The target was a bacterial GAF domain-containing protein.

Target sequence: MSVLDEIRSVLASAYSRMEKAERIAELIRKSHAYRWVGVYDVDGDEIAVIAWSGPKEPSYARFPVSEGLCGAAVRSKAAVVVDDVTKDPRYLTTFDSTRSEIVVPVLHPATGAALGVIDVESERRDAFSDDDRALLEGCASALTGLWE

Starting minibinder: QRAFNYSELSTKEAFDFAAEIVDEMEALGLTTEEERKAKFEEVREKYGLSDREAKFMVVYVKTELRRRQ

This is the structural model for those sequences.
Amino acid sequence: MSVLDEIRSVLASAYSRMEKAERIAELIRKSHAYRWVGVYDVDGDEIAVIAWSGPKEPSYARFPVSEGLCGAAVRSKAAVVVDDVTKDPRYLTTFDSTRSEIVVPVLHPATGAALGVIDVESERRDAFSDDDRALLEGCASALTGLWE
Amino acid sequence: QRAFNYSELSTKEAFDFAAEIVDEMEALGLTTEEERKAKFEEVREKYGLSDREAKFMVVYVKTELRRRQ
């Protein structure tokens, strides 16, 4: 069963929204052995974590859309891939150990509005390829049901 | 009293809940890690939070504490 099929199955379940997000973050993380995956809500001008999967909680659970690589993805409505966060002034520290990050926005299929983001972080520089971006964009498309 | 279900809170409601906890911590002068951990356990017991729910609640409260510094 593909990770996309698994995501759709979780969305169709009776789990709470918070538990759906946690299970989906774990499915994504395990599918490609990512270090840390977070699923975030966009609510007005703020971004807030719904749930995550990985060894530690994020340093910031809520922050303005003007901040971080998550904010950059929301504002641009496009994936943001940063090969070395230590060289990117937009990086809002989730973990001191993070070296690279990819953020993919969850876009409303009819309006194009940014509903949320998927945030993936690695301790390795240059951890995310075009294949990772394509996978995560597919996951983001499937994830739109979390906002219904 | 109606059963409280933390998992049903929106992210905004979860932060409002966290802000109330921090307000109490400030009113009571709870500043040490030990005092704050005791407050977290009190909240967990009062609202019947699961281990998962308590984990999320703590993250939101710590975020609010940082924002107020």

All structures and changes in binding below were computed, not measured.

The first mutant carried V59P, in binder helix 3, where valine lay against target W52 and E57. It was predicted to improve binding and became the parent sequence. Proline kept those neighbours and also reached target P58 and A61, so its compact ring may have fitted the loop more closely.

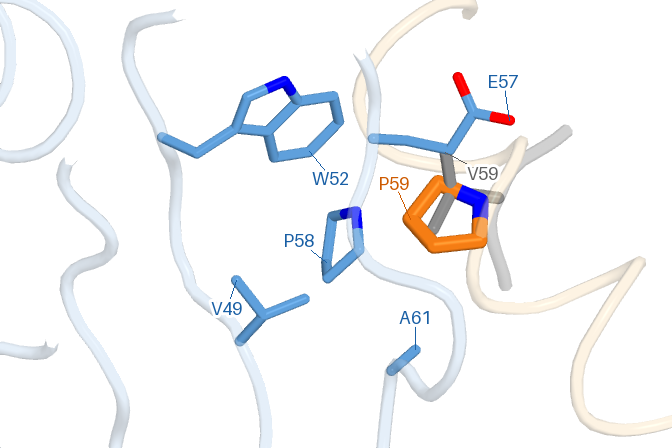
V59P near target W52, E57, P58 and A61, with the old side chain gray, the new one orange and the target blue. The close-ups each come from a single predicted structure, whose polar contacts are dashed; some don't hold up in repeat predictions, and the text doesn't count them.

Next came S7G, F56Y and T63D. Binder S7, in the N-terminal loop, had no steady partner; in helix 3, F56 touched target M18 and I50, and T63 hydrogen-bonded to the target A61 backbone. Superior by the score, this mutant replaced the parent sequence. G7 bonded backbone to backbone with target M18, and D63 formed a salt bridge with target R62. Y56 packed against target M18, E22, A51 and W52, hydrogen-bonding to E22 and the W52 backbone. Any of these gains could have helped.

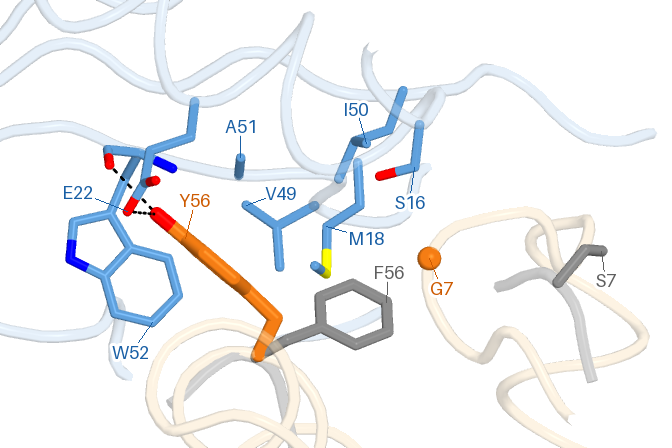
F56Y and S7G near target M18, E22, A51 and W52.

F4I, T11S and Y56F altered a loop residue without steady contacts, a helix 1 threonine bonded to target D41, and the new tyrosine. They were predicted to impair binding severely and were dropped. The binder shifted, S11 bonded to target R62 instead, I4 found no partner, and G7 lost its backbone bond. F56 returned to target M18 and I50, suggesting that the tyrosine hydroxyl had helped hold the pose.

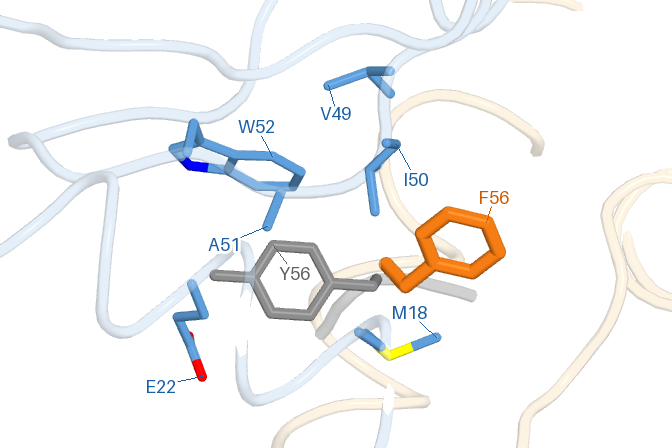
Y56F near target M18, E22, I50 and W52.

R52K, P59V and Y60N all fell in helix 3. Binder R52 paired with target E19 and E22 but sat near the positive R23; P59 touched target W52 and E57; binder Y60 contacted target A61 and the V49 backbone. The combination was predicted to boost binding and was carried forward. K52 kept the E22 salt bridge, V59 matched proline's contacts, and N60 only grazed A61. Binder L9 and T11 gained hydrogen bonds to target R17, so the benefit may have been indirect.

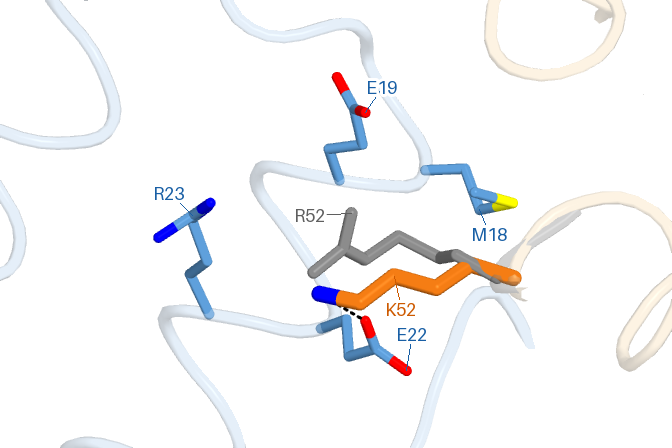
R52K near target E19, E22 and R23.

Another mutant combined Y6N, K55V and D63L. Binder Y6 rested on target M18, K55 in helix 3 paired with target E22 and lay against W52, and D63 engaged target A61 and R62. It was far inferior by the score and was discarded. No reliable pose emerged, perhaps because an aromatic contact and the charge pairing were removed together.

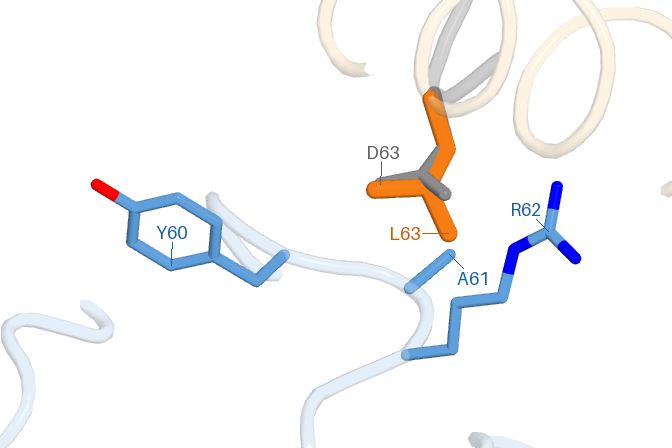
D63L, laid onto the parent's pose, near target Y60, A61 and R62.

G7Y, K55Y and R66I replaced the glycine bonded to the target R17 and M18 backbone, the lysine paired with target E22, and a helix 3 arginine resting on target Y60. Binding was predicted to diminish sharply, so the parent sequence stayed. The placement was too uncertain to read contacts, though tyrosine plausibly crowded the close backbone approach at position 7.

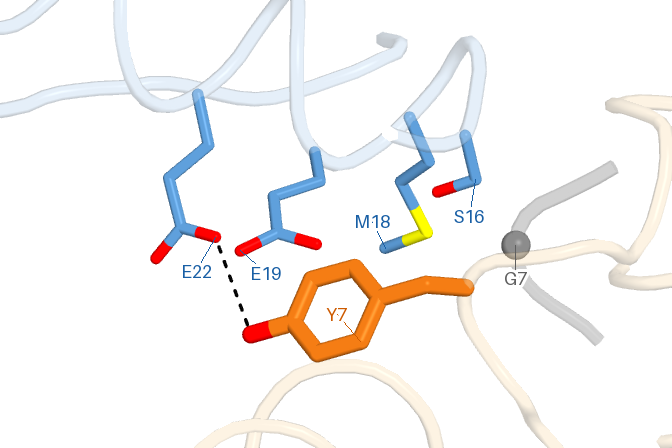
G7Y near target S16, M18, E19 and E22.

D63N, E64F and R66M removed the helix 3 acids that paired with target R62, along with the arginine on target Y60. This mutant was much inferior by the score and was set aside. M66 still touched Y60, but N63 reached R62 only through its backbone, and F64 had no steady partner. Losing negative charge beside the target arginine was a likely cost.

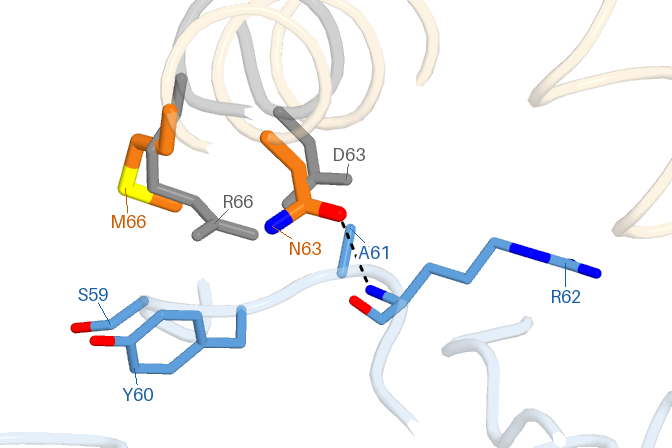
D63N and R66M near target Y60, A61 and R62.

In the mutant with N5I, K12L and V59H, the old loop asparagine had brushed target S16, the helix 1 lysine had brushed target D43, and the valine had touched target W52 and E57. Predicted binding was essentially unchanged, and the parent sequence was retained. I5 made no steady contact, L12 leaned on D43, and H59 added target P58 and A61. Binder L9 and T11 lost their bonds to target R17, possibly offsetting the gains.

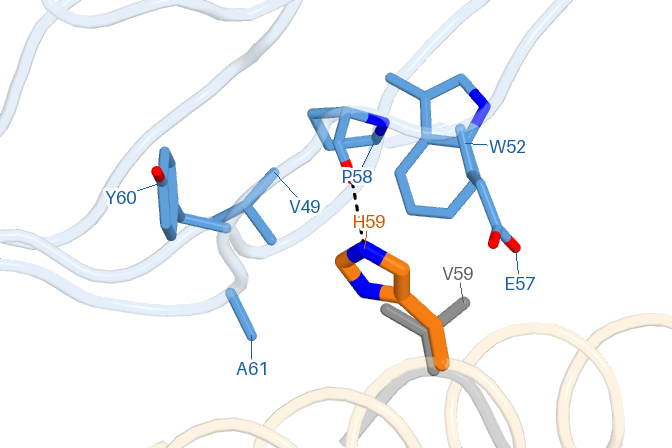
V59H near target W52, E57, P58 and A61.

K12H, F15I and D63T changed that lysine, a helix 1 ring lying against target A48, A61 and R62, and the aspartate paired with R62. Together they were predicted to impair binding greatly and were rejected. H12 still only skimmed target D43, I15 touched just R62, and T63 held A61 without a salt bridge. Binder G7 and L9 also lost their bonds to target R17, so the damage may have been spread out.

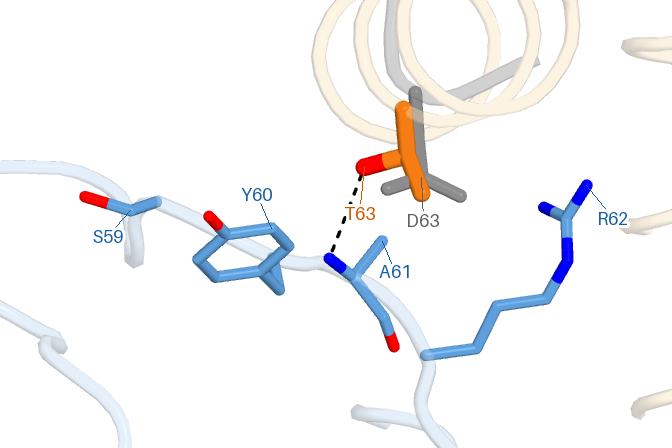
D63T near target Y60, A61 and R62.

L9A alone shortened a loop residue whose backbone bonded to target R17. The score rated it far inferior, and leucine stayed. A9 hardly reached R17, while binder T11 lost its bond to R17 and D63 its salt bridge. The contacts did not fully explain so large a drop; leucine may have supported the binder's own loop.

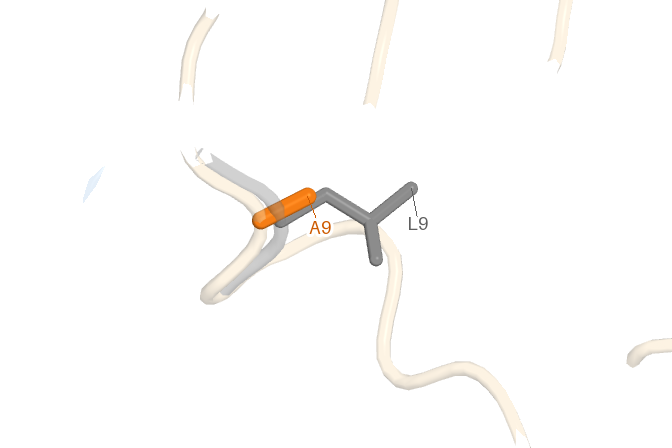
L9A, with no target residue close enough to draw.

Y6D, E8Y and R66F replaced binder residues resting on target M18, S16 and Y60, respectively. They were predicted to diminish binding substantially and were not kept. With no dependable pose, the cause stayed unclear, although disturbing both ends of the binder may have contributed.

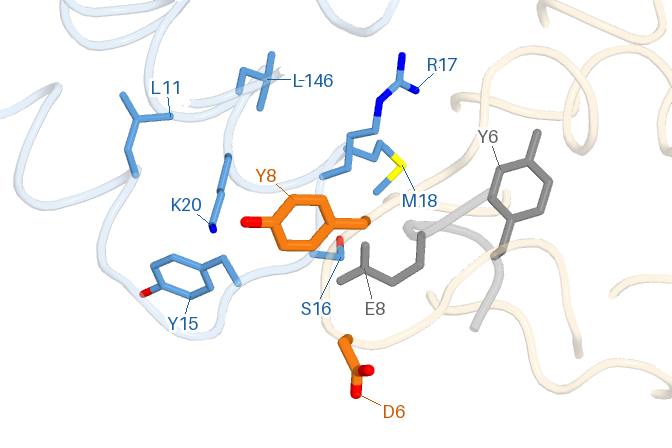
E8Y and Y6D, laid onto the parent's pose, near target S16, R17 and M18.

K12R was then tested alone, at the lysine that brushed target D43. It was about equal by the score and was not adopted. Arginine likewise only grazed D43, apparently adding nothing in this setting.

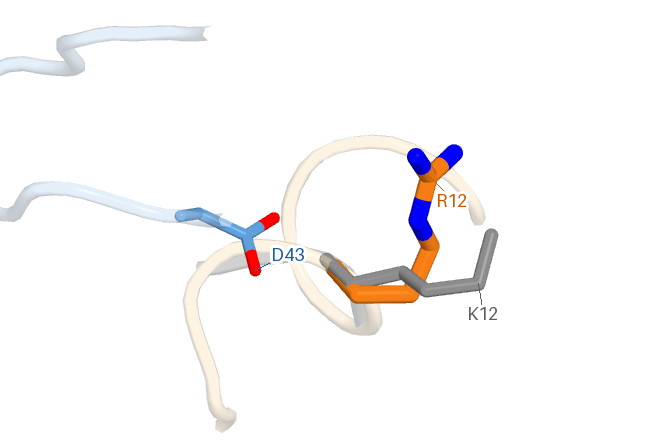
K12R near target D43.

K12R returned with F15A and K62R. Binder F15 lay against target A48, A61 and R62, while binder K62, in helix 3, had no steady partner. This mutant was predicted to improve binding and became the parent sequence. R12 now formed a salt bridge with target D43, despite sitting near target R62. A15 made little contact, and binder R62 none that lasted. Binder T11 traded target R17 and D43 for A48 and I50. Removing the ring may have let helix 1 settle differently, but neither F15A nor K62R was tested alone.

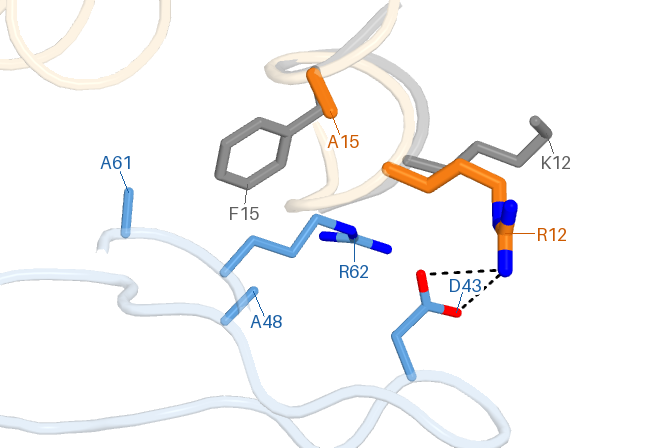
F15A and K12R near target D43, A48, A61 and R62.

G7D, K55R and D63Q altered the backbone-bonded glycine, the lysine on target E22 and W52, and the aspartate on target A61. A large predicted impairment of binding left the parent sequence in place. D7 bonded to target S16 instead of the R17 and M18 backbone, R55 kept E22 but left W52, and Q63 gained target R62. Binder Y56 lost its bond to the W52 backbone, and R67 its salt bridge with target E46. The new contacts seemed poor substitutes.

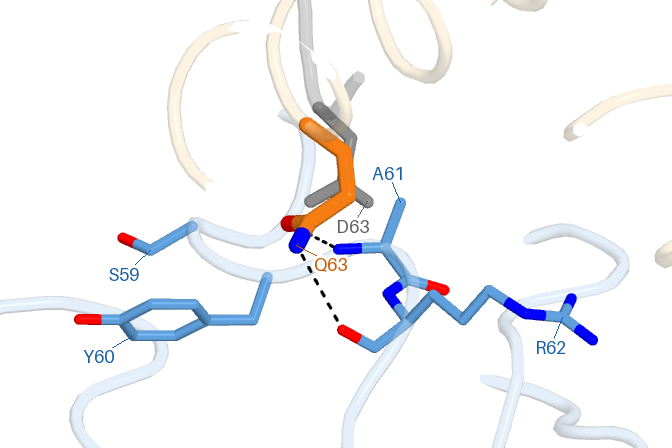
D63Q near target Y60, A61 and R62.

Y6L, K55V and D63Y replaced a tyrosine now only skimming target M18, plus the same lysine and aspartate. The mutant was markedly inferior by the score and was abandoned. L6 had no steady partner, V55 kept target W52 but could not pair with E22, and Y63 moved to target R62. Binder Y56 also left E22 for target V49, suggesting that helix 3 had lost its polar anchoring.

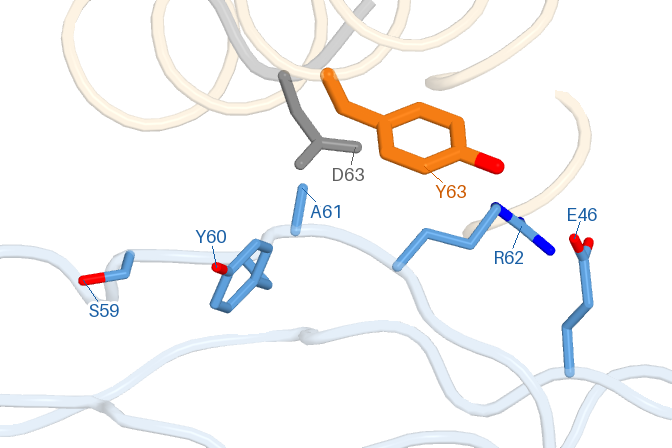
D63Y near target Y60, A61 and R62.

A15M, R66P and R67I changed the alanine grazing target R62 and the helix 3 arginines contacting target Y60 and E46. Binding was predicted to diminish strongly, and the parent sequence stood. No trustworthy pose was found. Proline may have distorted the helix, and isoleucine could not supply a salt bridge.

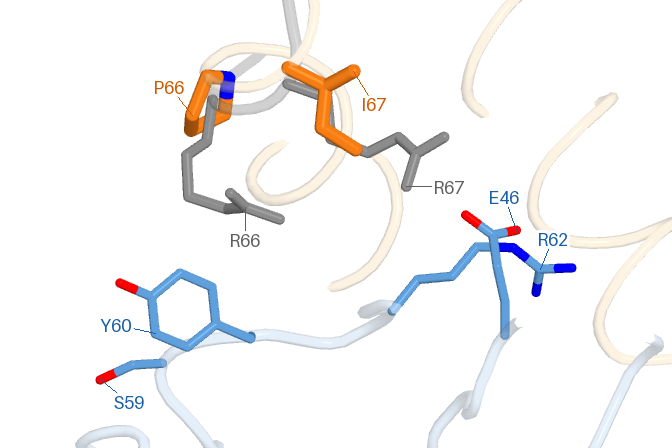
R66P and R67I, laid onto the parent's pose, near target E46, Y60 and R62.

The best design overall carried S7G, K12R, F15A, R52K, F56Y, Y60N, K62R and T63D. It was far superior to the start by the score, with a confidently modelled interface.

Final sequence: QRAFNYGELSTREAADFAAEIVDEMEALGLTTEEERKAKFEEVREKYGLSDKEAKYMVVNVRDELRRRQ

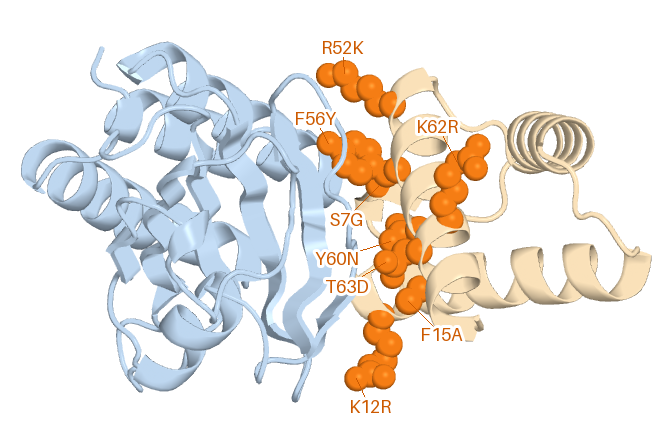
The final complex, with the target pale blue, the binder pale orange and the substituted side chains as orange spheres.

For this target, the predictions favored a binder tyrosine at 56, packed between target M18 and W52 and bonded to E22, with lysines at 52 and 55 pairing with that same glutamate. They favored glycine at 7 against the target R17 and M18 backbone, leucine at 9, threonine at 11 on target D41, and aspartate at 63 beside target A61 and R62. Arginines at 12, 66 and 67 met target D43, Y60 and E46. Position 59 accepted several side chains, and alanine sufficed at 15 alongside R12.

The changes to avoid were shortening L9, enlarging G7, removing the Y56 hydroxyl, and replacing Y6, K55, D63 or R66. Only L9A among these was tested alone, so the other warnings came from combined substitutions.